The target was TsaE, the tRNA threonylcarbamoyladenosine biosynthesis protein from Clostridia.

Target sequence: MREIRTYSEKETEQLGKKIGKLAWPGMIILLRGDLGTGKTVLTRGIARGLGIDEPITSPTYTLLHQYIGRLPLYHFDIYRLTDPEEMYDLDYEEFFYGQGVSVVEWPERMEDLGPHEYLEIRIGKNLDHEGEERIIRIKPVGEEYKKFAKDLMDI

Starting design, a minibinder: SEEEEYKKALRKIKKQIKEFIEAAKEYPEYYKNPDVQDFIKRQLRNLAYFYAKRFGFSEEVEEELFQEALKIYKELAQ

None of these binders was made or tested, and every structure and binding effect described here is a prediction.

## Step 1: Q43E

The binder's Gln43, in its second helix, lay against the target's Tyr97 and hydrogen-bonded to the backbone of Tyr97 and Gly98. Modeling suggested that, with Q43E, the binder lost affinity for the target. The variant could not be placed reliably. Glutamate has nearly the shape of glutamine, but it is charged and lacks the amide's hydrogen bond donor, which the target's backbone probably needed.

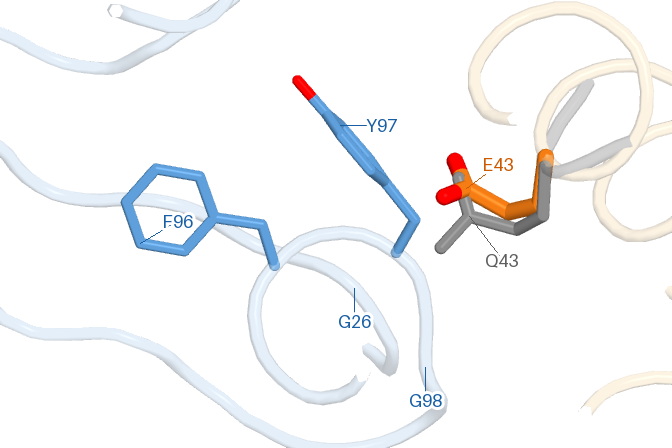
Q43E overlaid on the earlier pose near the target's Tyr97 and Gly98, with the old side chain in gray, the new one in orange and target residues in blue. In every panel, a dashed line is a polar contact in that particular model; the text follows the consensus of the predictions, so the two can differ.

## Step 2: R54S

Further along that helix, the binder's Arg54 rested on the target's Tyr88. The binder with R54S was expected to bind less avidly than the starting design, and no dependable model of the complex emerged. Serine was probably too short to cover the tyrosine, and it also gave up a positive charge beside an acidic part of the target.

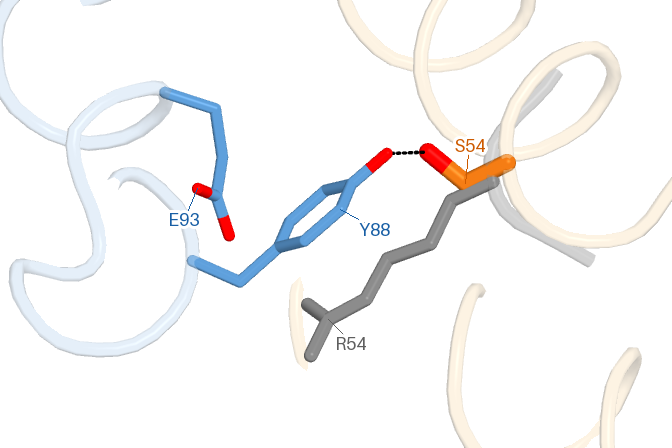
R54S beside the target's Tyr88 and Glu93.

## Step 3: F50K

The binder's Phe50, also in the second helix, sat among the target's Tyr88, Tyr92, Glu93 and Tyr97. The predicted grip of the F50K variant loosened, and its position on the target became uncertain. A thin, charged lysine was likely a poor substitute for a flat, hydrophobic ring in this cluster of tyrosines.

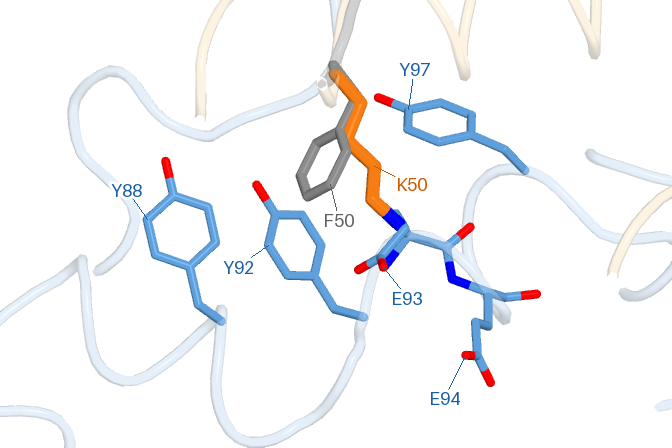
F50K overlaid on the earlier pose, among the target's Tyr88, Tyr92, Glu93 and Tyr97.

## Step 4: F39Y

Near the start of the second helix, the binder's Phe39 leaned on the target's Pro25 and Gln99. With F39Y in place, the target was predicted to be held more weakly. No clear binding mode was found. Tyrosine adds only a hydroxyl, so this spot may have had little tolerance for a polar group on the ring.

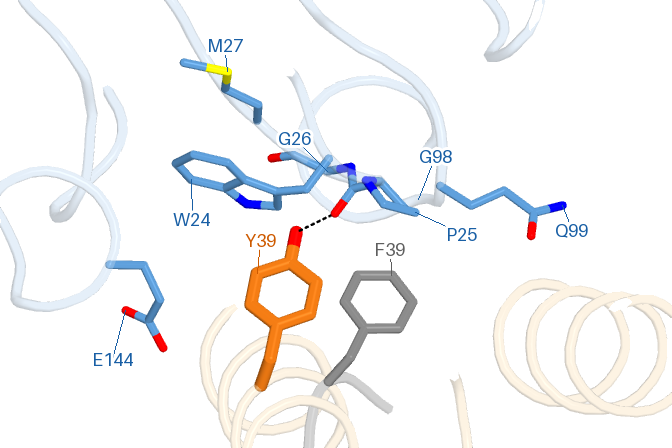
F39Y near the target's Pro25, Gly26 and Gln99.

## Step 5: F20L/N46H

In the binder, Phe20 of the first helix touched the target's Gln99, and Asn46 of the second touched Tyr97. Modeling suggested that F20L/N46H cost the binder affinity, and the pair gave no trustworthy pose. Leucine may have covered less surface than phenylalanine, or histidine may have crowded Tyr97, but their effects could not be separated.

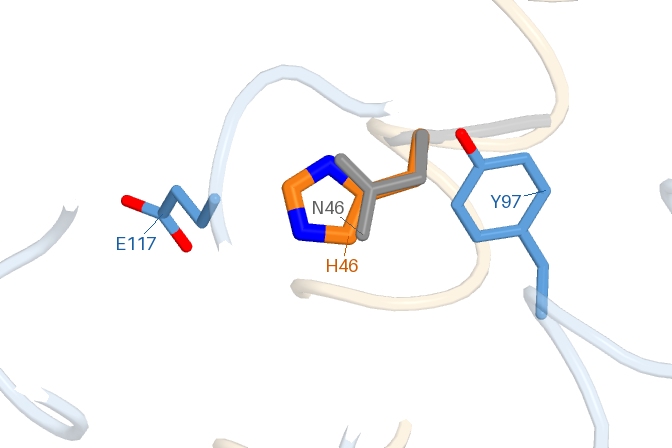
N46H overlaid on the earlier pose, near the target's Tyr97 and Glu117.

## Step 6: Q16L

The binder's Gln16, in the first helix, only grazed the target's Glu94, Tyr97 and Gly98. The binder with Q16L was expected to bind more avidly than the starting design, and it became the best design so far. Leu16 settled against Glu94. Glutamate has a short hydrocarbon stretch beneath its charged tip, and leucine probably made better use of that surface than a loosely engaged glutamine had.

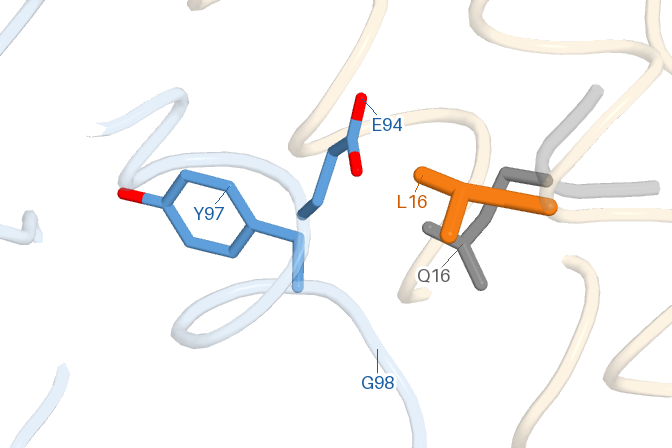
Q16L beside the target's Glu94, Tyr97 and Gly98.

## Step 7: K12Y/Y51K

The binder's Lys12, in the first helix, formed salt bridges with the target's Asp91 and Glu94. Its Tyr51, in the second, lay against Glu93 and hydrogen-bonded to it. The modeled grip of the K12Y/Y51K variant loosened sharply, leaving no convincing arrangement of the two proteins. Tyrosine could not have kept the salt bridges of Lys12, a plausible cost, though this step alone could not show which mutation was responsible.

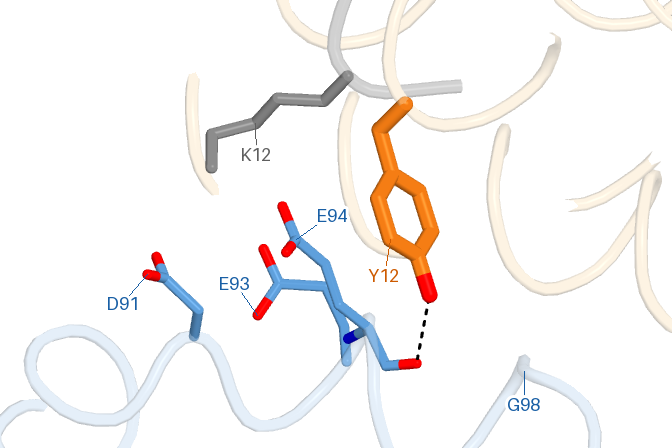
K12Y near the target's Asp91, Glu93 and Glu94.

## Step 8: F50R/R54A

The binder's Phe50 was nestled against the target's Tyr88, Tyr92, Glu93 and Tyr97, while Arg54 also covered Tyr88. With F50R/R54A, the target was predicted to be held far more weakly, and the binder had no well-defined position. As in steps 2 and 3, a ring had given way to a charged chain and a long side chain to a short one. Together, the mutations probably left the tyrosine cluster poorly covered.

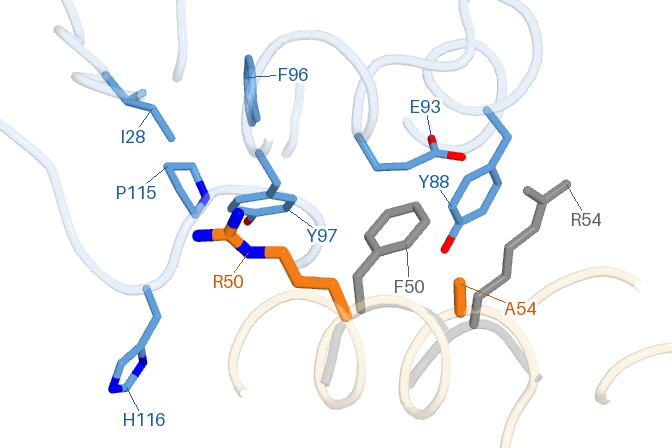
F50R/R54A overlaid on the earlier pose, near the target's Tyr88, Glu93 and Tyr97.

## Step 9: Q43S/K71A

The binder's Gln43 was hydrogen-bonded to the target's backbone at Tyr97 and Gly98, whereas its Lys71, in the third helix, had no lasting contact with the target. Modeling suggested that the binder lost affinity with Q43S/K71A. Ser43 hardly reached either target residue, Ala71 stayed out of the interface, and the binder's Phe50 lost touch with Tyr97. Serine's short reach was the likelier cause, although an indirect effect of K71A remained possible.

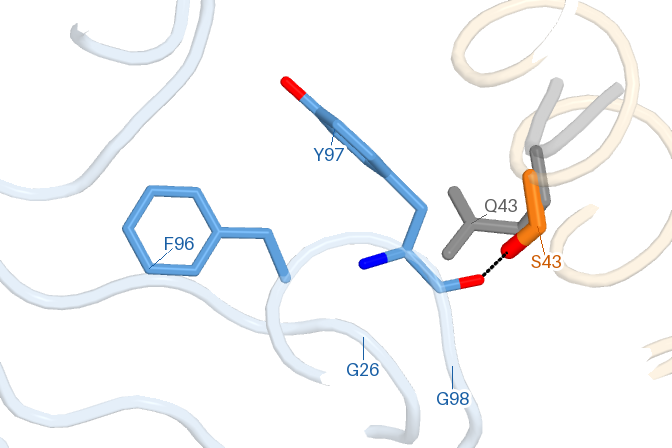
Q43S beside the target's Tyr97 and Gly98.

## Step 10: Y30L/P34V

Tyr30 and Pro34 lay in the loop between the binder's first two helices, and neither touched the target consistently. The binder with Y30L/P34V was expected to bind far more avidly than the best design so far, and both mutations were carried forward alongside Q16L.

Leu30 now met the target's Leu71, and Val34 met Pro25. The binder's Tyr31 also came to rest on Pro25, and its Lys12 gained a salt bridge with Glu93. The loop seemed to have become an extra hydrophobic foothold, perhaps helped by the backbone freedom that comes with removing a proline. Neither mutation was tried alone, so the credit belonged to the pair.

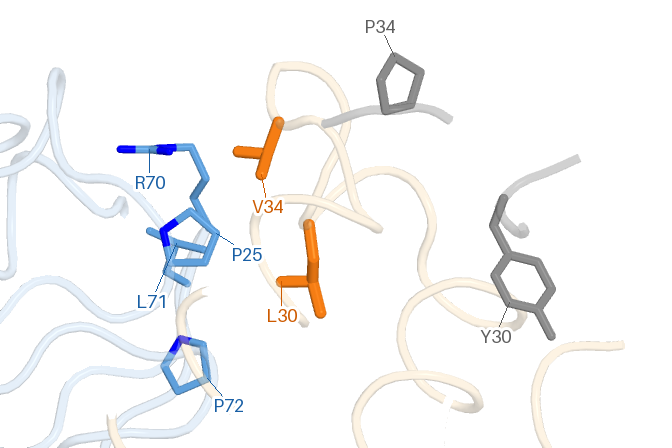
Y30L/P34V near the target's Pro25, Arg70 and Leu71, with the old binder overlaid on the new pose.

## Step 11: N46E

The binder's Asn46 sat against the target's Tyr97. The computed grip of the N46E variant loosened greatly, and the complex could no longer be modeled with confidence. Glutamate brought extra length and a negative charge to an already acidic surface. Given the histidine in step 5, a small, neutral side chain may simply have fitted best here.

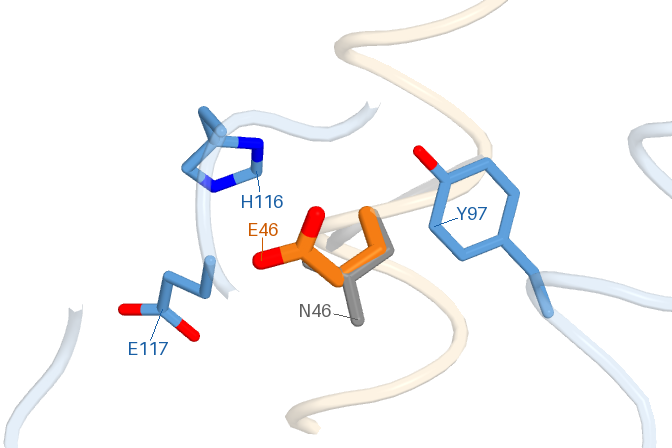
N46E overlaid on the earlier pose, near the target's Tyr97, His116 and Glu117.

## Step 12: N33Y/Q43S

Asn33, in the binder's loop, had no regular partner on the target, while Gln43 held the backbone of the target's Tyr97 and Gly98. With N33Y/Q43S, the target was predicted to be held more weakly.

Tyr33 reached the target's Trp24 and Asp151, and the binder's Leu30 picked up Pro25, but Ser43 kept only the hydrogen bond to Tyr97. The binder's Lys15 and Leu16 both let go of Glu94, and Val34 left Pro25. The new loop contacts apparently did not make up for these losses, though the blame could not be pinned on either mutation.

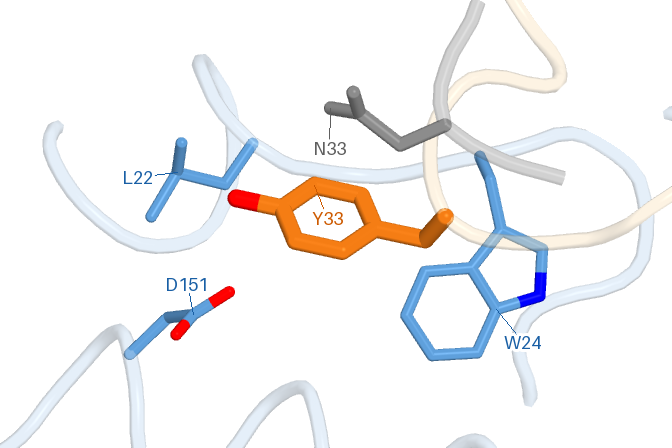
N33Y near the target's Trp24 and Asp151, with the old binder overlaid on the new pose.

## Step 13: F39H/Y51K

The binder's Phe39 pressed on the target's Pro25 and Gln99, and its Tyr51 was hydrogen-bonded to Glu93. Modeling suggested that F39H/Y51K lowered the binder's affinity.

His39 traded the phenylalanine's packing for a hydrogen bond to the backbone of Pro25, while Lys51 formed salt bridges with Glu93 and Glu94. Among other shifts, the binder's Phe50 gained the target's His116, Val34 lost Pro25, and Lys12 and Lys15 lost salt bridges to Glu93 and Glu94, respectively. Since a more polar ring at position 39 had also fared poorly in step 4, histidine was the main suspect.

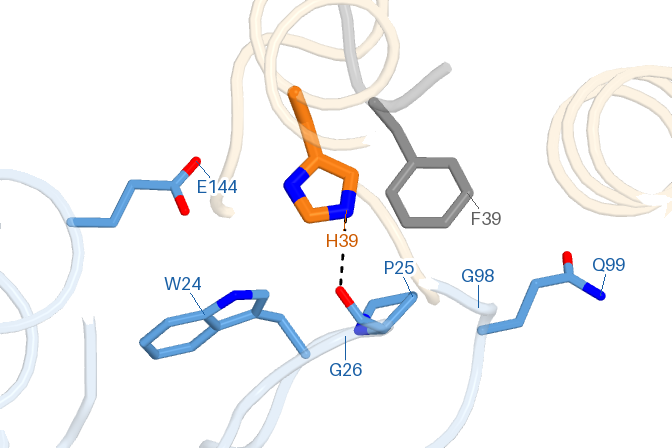
F39H beside the target's Pro25, Gly26 and Gln99.

## Step 14: K15I/L30P

Lys15, in the binder's first helix, formed a salt bridge with the target's Glu94, and Leu30 in the loop touched the target's Leu71. The binder with K15I/L30P was expected to bind much less avidly than the best design so far. Its placement on the target was unresolved. Isoleucine removed a charge pair and proline may have distorted the loop, so either could have contributed.

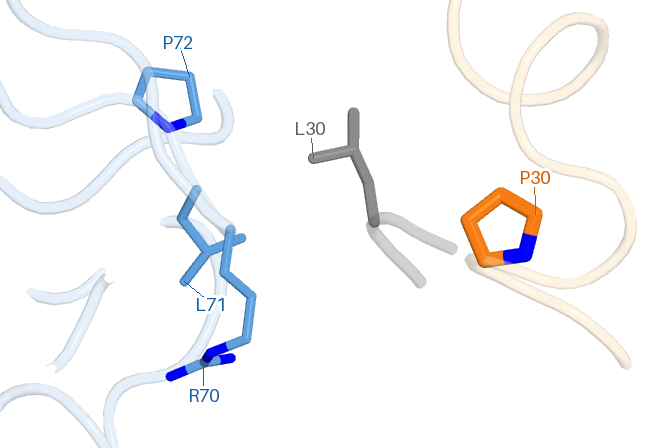
L30P overlaid on the earlier pose, near the target's Arg70, Leu71 and Pro72.

## Step 15: F50H

The binder's Phe50 still contacted the target's Tyr88, Tyr92, Glu93 and Tyr97. The predicted grip of the F50H variant loosened. His50 kept only Tyr97, and although the binder's Lys53 now lay against the target's Asp112, the Lys12–Glu93, Lys15–Glu94 and Val34–Pro25 contacts between binder and target disappeared. Histidine preserved a flat ring, but it was probably too small and polar to fill the same space.

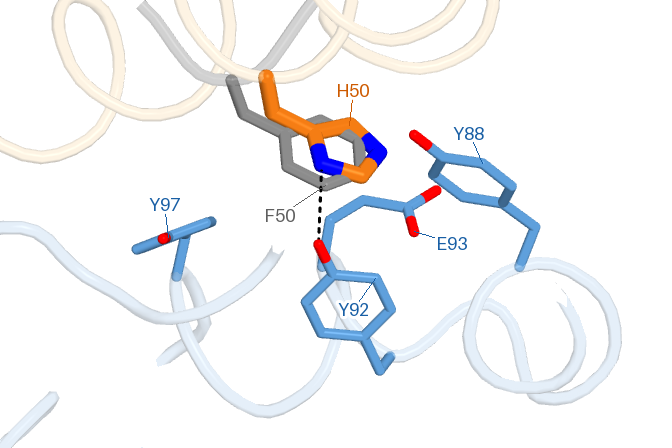
F50H among the target's Tyr88, Tyr92, Glu93 and Tyr97.

## Step 16: Y51K

The binder's Tyr51 rested on the target's Glu93 and shared a hydrogen bond with it. With Y51K alone, the target was predicted to be held more tightly, and this variant became the best design so far.

Lys51 lay along Glu93 and Glu94 and formed salt bridges with both, a natural match for adjacent acidic residues. It seemed to take over from the binder's Lys12 and Lys15, which lost their salt bridges to these glutamates, though Lys12 now leaned on Glu94. The binder's Leu30 also gained the target's Arg70, and Phe50 gained His116. In hindsight, F39H accounted for the loss in step 13. K12Y was the likely problem in step 7, although the binder's loop had changed since then.

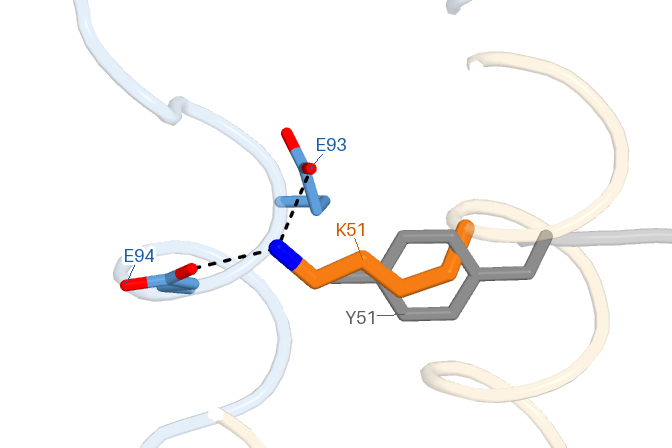
Y51K beside the target's Glu93 and Glu94.

## Step 17: F50H with Lys51 in place

The binder's Phe50 now lay against the target's Tyr97 and His116. Modeling suggested that, with F50H, this binder lost affinity too. His50 hydrogen-bonded to Tyr92 and touched Glu93 and Tyr97, but it left His116, and the binder's Lys53 no longer packed against Asp112. As with the other polar replacements, hydrophobic coverage seemed to matter more here than a chance at polar contacts.

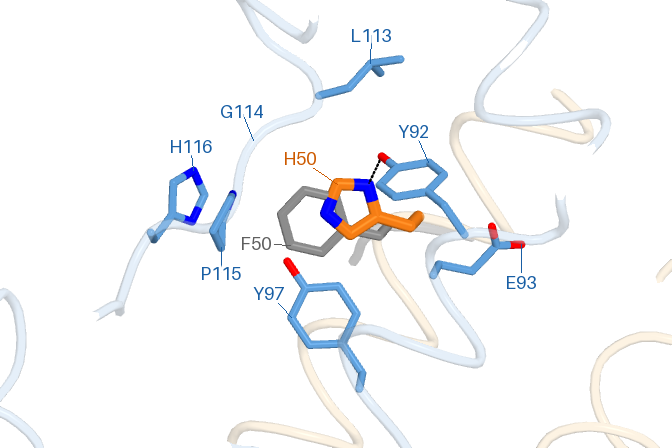
F50H near the target's Tyr92, Glu93, Tyr97 and His116.

## Step 18: F20N

The binder's Phe20 covered the target's Gly98 and Gln99. The binder with F20N was expected to bind far less avidly than the best design so far. Asn20 only brushed those residues. The binder's Phe39 shifted from Pro25 to Trp24 and Gly26, Leu30 exchanged Arg70 for Pro25, and Gln43 lost its hydrogen bond to the backbone of Tyr97. The large ring had probably both covered the target's loop and steadied the neighboring contacts.

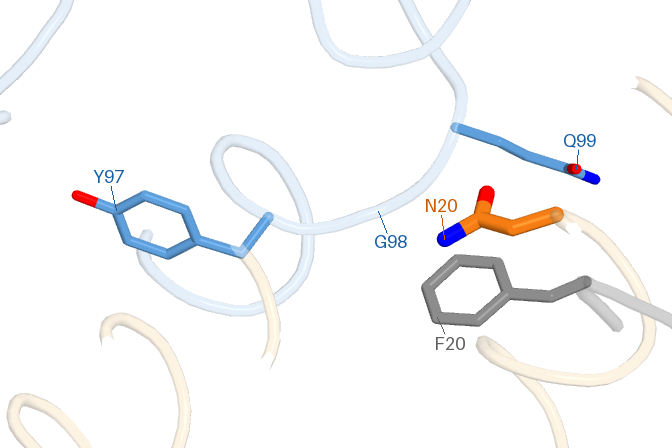
F20N near the target's Tyr97, Gly98 and Gln99.

## The final design

The best design overall came from step 16 and carried Q16L/Y30L/P34V/Y51K. It was predicted to bind far better than the starting design, with a confidently modeled interface.

Final sequence: SEEEEYKKALRKIKKLIKEFIEAAKEYPELYKNVDVQDFIKRQLRNLAYFKAKRFGFSEEVEEELFQEALKIYKELAQ

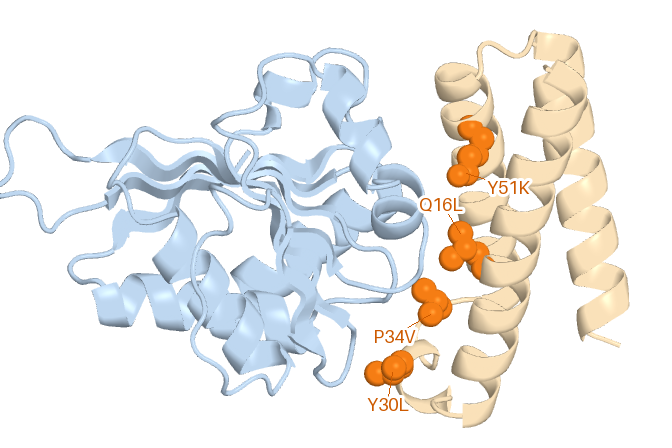
The whole final complex, with the target in pale blue, the binder in pale orange and the side chains that differ from the start as orange spheres.

## What this target wants from a binder

The predictions favored phenylalanine at three binder positions: Phe20 over the target's Gly98 and Gln99, Phe39 on Pro25 and Gln99, and Phe50 against Tyr97 and His116. Around Tyr97, they favored neutral amides, with the binder's Gln43 reaching the target's backbone and Asn46 lying against the tyrosine.

At the target's acidic patch, the models preferred long, positively charged side chains. In the final design, the binder's Lys12 paired with Asp91, Lys51 with Glu93 and Glu94, and Lys53 with Asp112. Its Arg54 paired with Asp91 and Glu93 while also covering Tyr88.

Aliphatic residues were favored at the edges, with the binder's Leu16 on the target's Glu94 and Leu30 on Arg70 and Leu71. Val34 arrived together with Leu30, but in the final model it was the nearby Tyr31 that held the target's Pro25.

The predictions argued against smaller or more polar replacements for the three phenylalanines, negative charge at binder positions 43 and 46, and short side chains at 43 and 54. Variants with Tyr12, or with Ile15 and Pro30 together, also fared poorly. A new hydrogen bond or contact was not enough to raise predicted affinity when established packing was lost along the way.